# Mutations at the interface of a nanobody and a TfoX/Sxy family protein

The starting design was a 125-residue nanobody set against strands and loops of a TfoX/Sxy family protein from Hyphomicrobiales. All structures and outcomes here were computed, not measured, and real binding may differ.

Target sequence: MAFDDPESIRELFSAFGTVSVRRMFGGHGVFADGLMFALESDGELFLKADDLTIPKLAAENSEPFVYKAKGREVALSYWKLPERLYDEPDDFAGFAREAFGAAQRAVRMKPKTKKAPKPEPKTKKQKPKRR

Starting design: QVQLVESGGGSVQAGGSLRLSCAASGNVGSIKTVGWFRQGPGKEREGVASIYPLVDRTYYTDSVKGRFTISQDNAKNTIYLQMNSLKPEDTAMYFCAGGLSYTRSPLNPSEYDYWGRGTQVTVSS

The predicted pose of the binder on its target:
């Protein structure tokens, strides 16, 4: 079954808990507590992953989303939802919880930045200052 | 089917700023990448900036790094290009493009499927 509509995605994630599903360019983002921890693209689901969760995903023959930019492969920190979990709600909930944990850890590992918004020129900026 | 409409072009003096908008309509979920491209007089179309919106990954050609910023507003189905510290060599017709798959070369125009009609940016000395 393709999971390309918000209702189907919410239903699948009900074993984990209540999630917000937001339409985006490329598919849907899946959020809990305002934090994206899964995504859908082309009817396939992907879970946020990190060093702590990747071994279990790899053991299920999952793999990261990889794309090539400027001749280099770039692996994203989202991994395919293992196919068997679509029919295993208790196991799914465990993997979804680990994905949420990976998303939380990713926020903690980034420098906390409350940086002021970059100065925002209006539609037009005066010529460079200085003479 | 997807439509892309650029806006925000115009004339500005060197050092000035402009913000381009690319409003998308139709099956926006099918668009995996969005890029801004430009074509100056007598030149080939070249990549300026691109984004993979779902994973928030951005790319810039070297000549605009630090001056241009690509961003998204999914609530409005819109991709922006903020252009600061504009130079006469930035003068070009600017195009928004959408790709239906994750492209290997995000600044390569041949990897994009849908194109807007363009908006002119003219930077005078």

Numbering is sequential along each chain and follows no antibody scheme. Target F25 sat among binder A24, V28, I31, V34, P53 and I79. The binder's CDR1 loop made backbone hydrogen bonds with target G26, and its K32 formed a salt bridge with target D42. CDR2 and CDR3 reached toward target F65 and Y67.

## CDR2 and neighbouring loops

The first mutant combined I to A at position 31 with V to F at position 55. Binder I31 had touched target F25 and G26, and V55 target L76. The pair pushed predicted binding upward and became the parent sequence. Alanine kept the old contacts, while in a shifted pose phenylalanine reached target L39, F65, L76 and Y78. The ring probably filled this hydrophobic patch better, though neither mutation was tested alone.

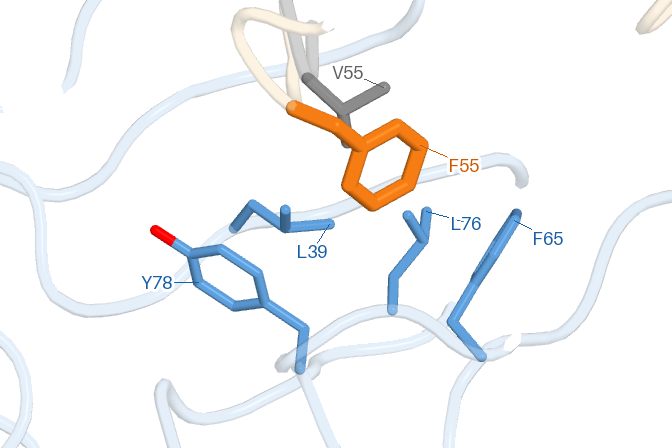
V to F at position 55, with the old side chain gray, the new one orange and target L39, F65, L76 and Y78 blue. The close-ups each come from a single predicted structure, whose polar contacts are dashed; the text goes by what most predictions agree on, which may be fewer bonds.

P to K at position 53 replaced a proline lying against target F25. Compared with the parent sequence, the mutant was predicted to bind far more weakly. It could not be placed reliably, perhaps because a flexible, charged residue suited neither the loop nor its aromatic neighbour.

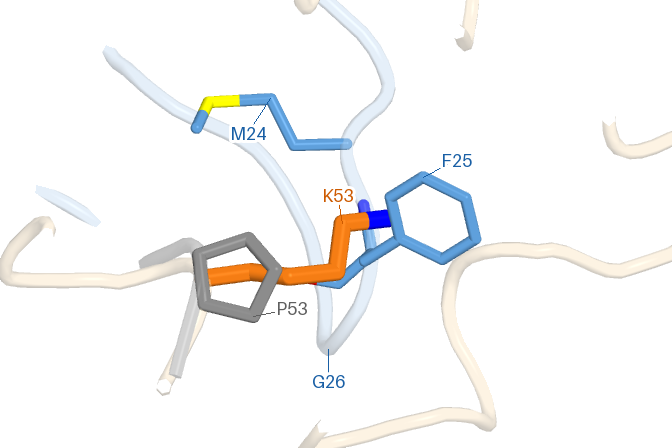
P to K at position 53, overlaid on the parent pose beside target M24, F25 and G26.

The binder was next changed by Y to L at position 52, F to V at position 55 and R to K at position 57. The tyrosine had touched target Y67, the phenylalanine had covered the hydrophobic patch, and the arginine had only grazed the target. Predicted binding was impaired. Leucine still met target Y67, but valine lost target L39 and F65, a plausible cost, and lysine made no lasting contact.

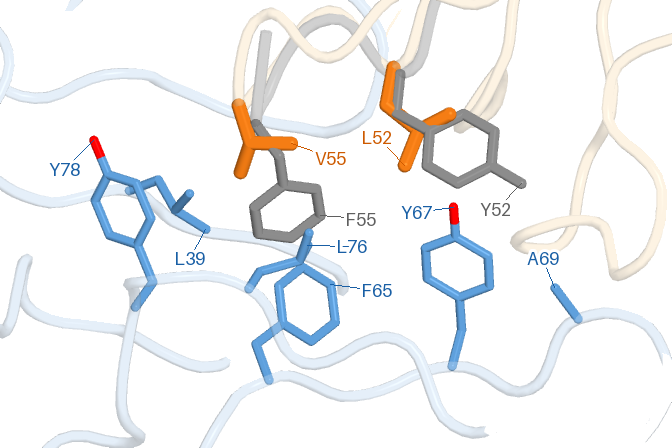
F to V at position 55 and Y to L at position 52, near target F65, Y67 and L76.

Y to I at position 52 altered the contact with target Y67 on its own. Predicted binding went up, and the mutation was carried forward. Isoleucine kept that contact while the binder shifted, bringing its R57 against target L76 and its Y102 into a hydrogen bond with target S41. The smaller side chain may have let its neighbours settle closer.

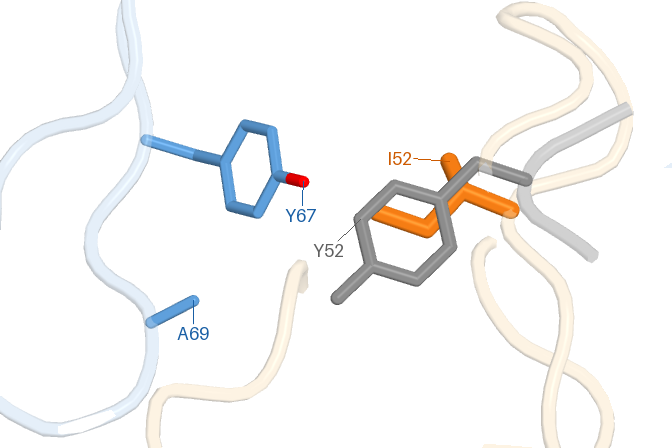
Y to I at position 52, near target Y67 and A69.

F to V at position 55, on the hydrophobic patch, was paired with D to G at position 56, which had no stable contact. With these introduced, modelled binding weakened greatly. Valine lost target L39 and L76, glycine gained nothing, and the pose moved. Poorer packing or a looser backbone could have been responsible.

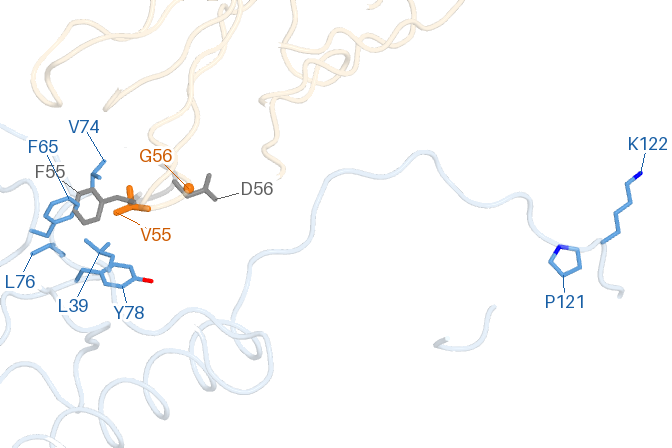
F to V at position 55 and D to G at position 56, near target L39, F65, L76 and Y78.

## CDR3 and the target segment from F65 to K70

Another mutant combined T to A at position 33, R to L at position 57 and T to V at position 103. Binder T33 had lacked a regular partner, R57 had touched target L76, and T103 had brushed target Y67 to A69. Together they raised predicted binding, and all entered the parent sequence. In a shifted pose, leucine spanned target Y67 and L76, and the valine backbone hydrogen-bonded to target Y67; either may have helped. Binder A33 remained without a partner, and binder A31 left target F25.

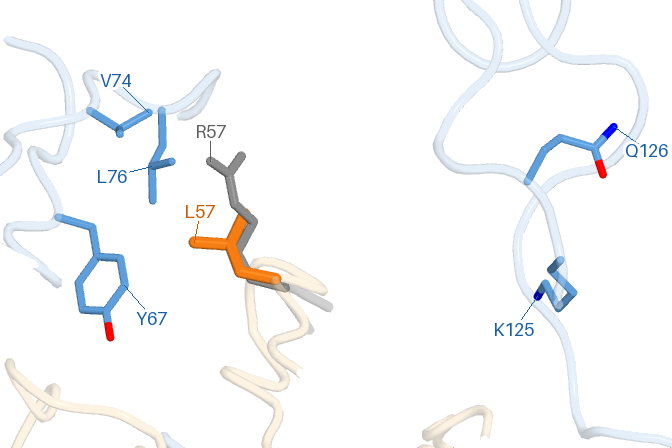
R to L at position 57, near target Y67, V74 and L76.

R to W at position 104 replaced an arginine that lay against the like-charged target K68 and made a backbone hydrogen bond with target K70. The mutant was predicted to bind more weakly than the parent sequence. Tryptophan kept the bond and touched target K68 to K70, but binder Y59 and P106 lost target K70 and A69, respectively. Those losses may have outweighed any relief of repulsion.

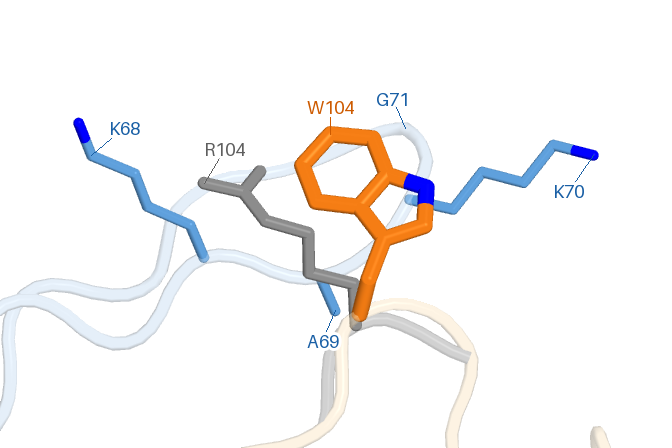
R to W at position 104, near target K68, A69 and K70.

The binder then received A to L at position 31, D to Y at position 56 and Y to F at position 102. The alanine had hydrogen-bonded to target G26, the aspartate had been free, and the tyrosine had engaged target S41, F65 and Y67. A decline in predicted binding followed. Binder L31 reached target F25, and binder Y56 met target M24 and P117. Phenylalanine, lacking a hydroxyl, lost the hydrogen bond to target S41, one possible cause alongside a shifted pose.

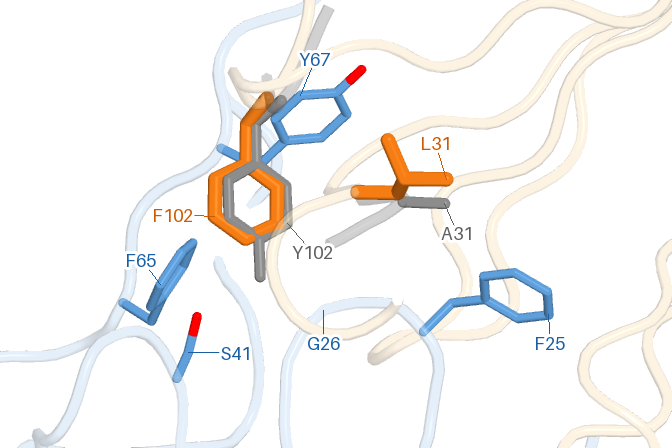
Y to F at position 102 and A to L at position 31, near target F25, S41, F65 and Y67.

Y to K at position 102 removed both the hydroxyl bonded to target S41 and the ring against target F65 and Y67. Predicted binding went down steeply. Lysine retained only target Y67, and binder L54 and F55 both lost target L39, suggesting that the tyrosine also supported CDR2 packing.

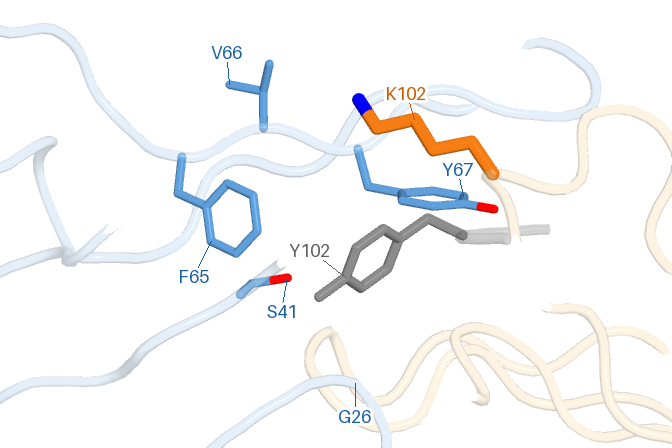
Y to K at position 102, near target S41, F65 and Y67.

## CDR1 and CDR2 around the target's aromatic residues

A to I at position 31, I to L at position 52 and F to V at position 55 changed residues contacting target G26, Y67 and the hydrophobic patch, respectively. Once they were introduced, computed binding weakened sharply. Isoleucine regained target F25 and leucine kept target Y67, but valine lost target L39 and Y78, probably leaving the patch underfilled.

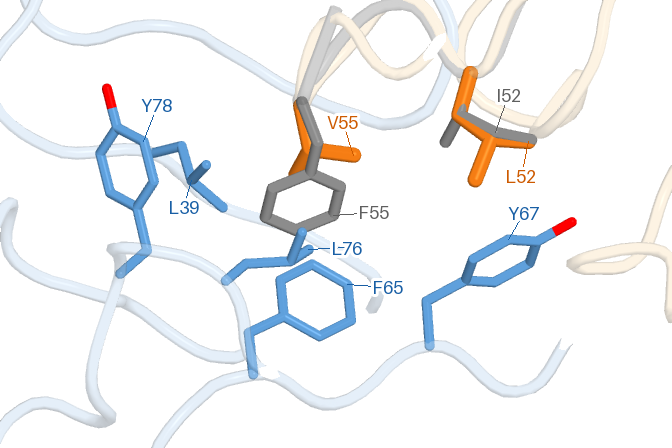
F to V at position 55 and I to L at position 52, near target L39, Y67 and Y78.

A to I at position 31 was also paired with I to F at position 52, at the contacts with target G26 and Y67. Against the parent sequence, predicted binding was weaker. Both contacts survived and target F25 was regained, but the binder shifted, its L57 leaving target L76 and its Y59 leaving target K70. An aromatic ring at position 52 may have been too bulky, as the earlier tyrosine replacement suggested.

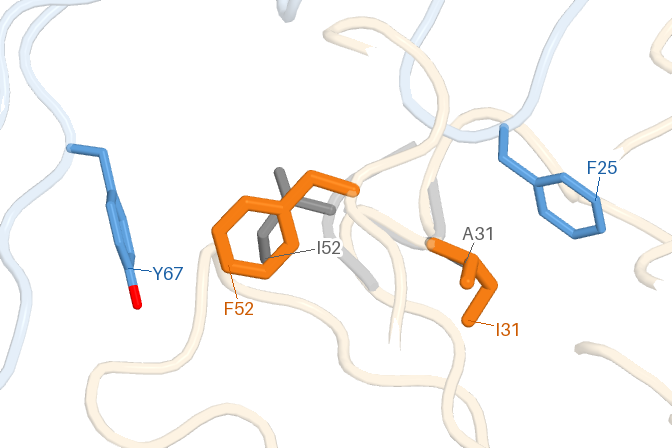
A to I at position 31 and I to F at position 52, near target F25 and Y67.

The next mutant carried A to I at position 31, F to V at position 55 and V to Y at position 103. The old residues had engaged target G26, the hydrophobic patch and target Y67, respectively. A large predicted impairment followed. Isoleucine again reached target F25, but valine lost target L39 and F65, and tyrosine only skimmed the surface, without the backbone hydrogen bond. Both losses plausibly contributed.

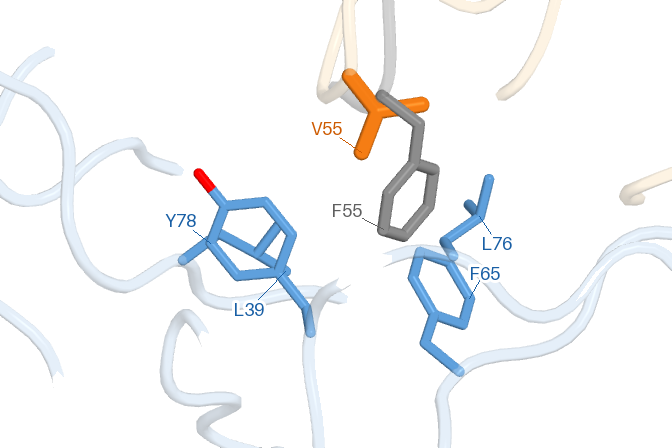
F to V at position 55, near target L39, F65, L76 and Y78.

## Polar positions around the interface

N to Y at position 27 and R to D at position 104 replaced a hydrogen-bond partner of target R23 and the arginine beside target K68. When they were applied, predicted binding fell. Tyrosine found no lasting partner, and aspartate kept only the backbone bond to target K70. The lost side-chain contacts apparently mattered more than removing the like charge.

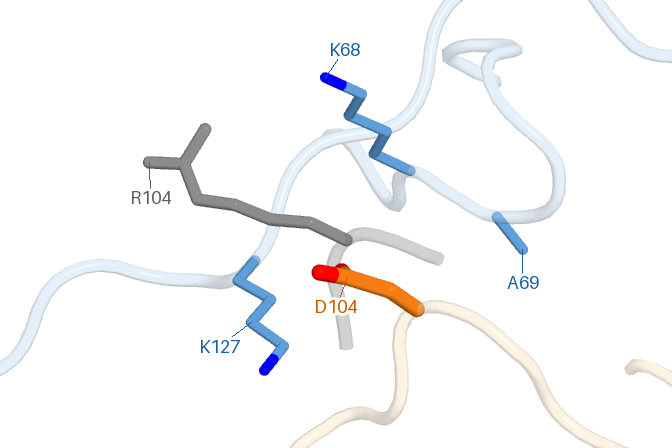
R to D at position 104, near target K68 and A69.

D to R at position 56 reversed the charge of a residue with no persistent target contact. With it introduced, modelled binding weakened. The arginine was equally unengaged, and although binder R104 no longer rested on target K68, the contacts offered no clear explanation.

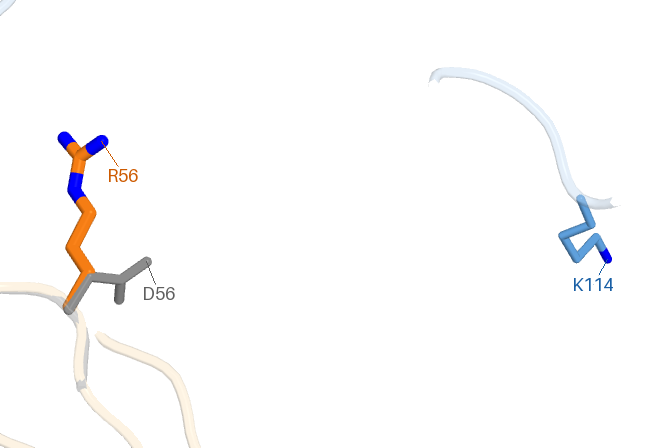
D to R at position 56, shown with target K114.

## The CDR2 tip

L to I at position 54 and F to P at position 55 replaced the leucine against target M24, G26 and L39 and the ring on the hydrophobic patch. They drove predicted binding far downward. No dependable pose emerged, possibly because branching near the backbone and a rigid proline distorted the loop.

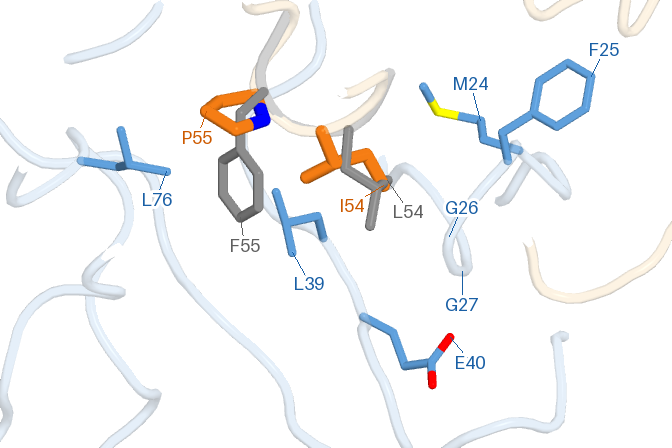
L to I at position 54 and F to P at position 55, overlaid on the parent pose near target M24, G26, L39 and L76.

L to Q at position 54 put a polar side chain where leucine had met target M24, G26 and L39. The mutant was predicted to bind less tightly than the parent sequence. Glutamine hydrogen-bonded to the target G26 backbone and touched target F65 but lost target M24 and L39, while binder F55 slid off target L39 and Y78. The new bond seemingly did not repay the disturbed packing.

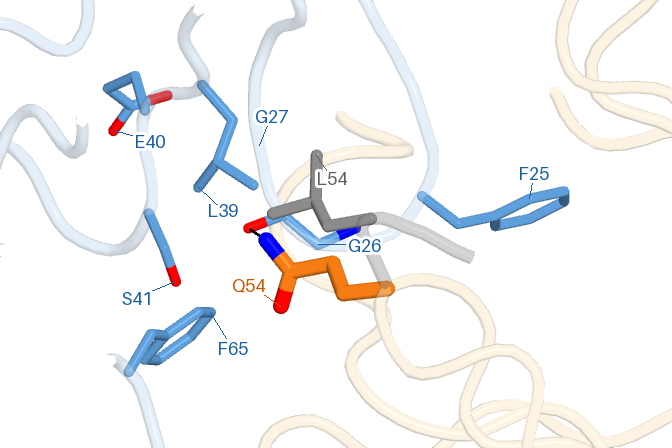
L to Q at position 54, near target G26, L39 and F65.

## The interface as a whole

The best design carried A31, A33, I52, F55, L57 and V103, and was predicted to bind far better than the start, with a confidently modelled interface.

Final design: QVQLVESGGGSVQAGGSLRLSCAASGNVGSAKAVGWFRQGPGKEREGVASIIPLFDLTYYTDSVKGRFTISQDNAKNTIYLQMNSLKPEDTAMYFCAGGLSYVRSPLNPSEYDYWGRGTQVTVSS

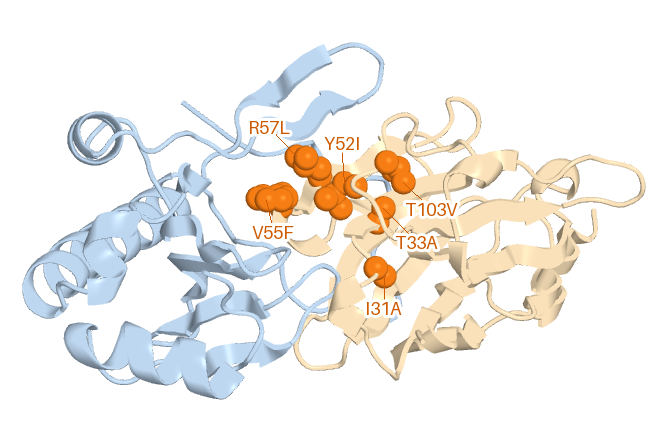
The final complex, with the target pale blue, the binder pale orange and side chains that differ from the start as orange spheres.

The predictions favoured a binder that enclosed target F25 in nonpolar residues, including P53, and held target G26 through the CDR1 backbone. In CDR2 they favoured leucine at position 54, phenylalanine at 55 over target L39, F65, L76 and Y78, and aliphatic side chains at 52 and 57 against target Y67. Tyrosine suited position 102, offering both a ring and a hydroxyl for target S41. Binder N27, K32 and R104 supplied polar contacts with target R23, D42 and the K70 backbone. Of the retained mutations, only isoleucine at 52 was tested alone.

The predictions disfavoured lysine at binder position 53 or 102, glutamine at 54, arginine at 56 and tryptophan at 104. Every mutant that gave up F55 or enlarged A31 also fared worse, although each carried other mutations. An added hydrogen bond or a removed like charge brought no predicted gain when existing packing was lost with it.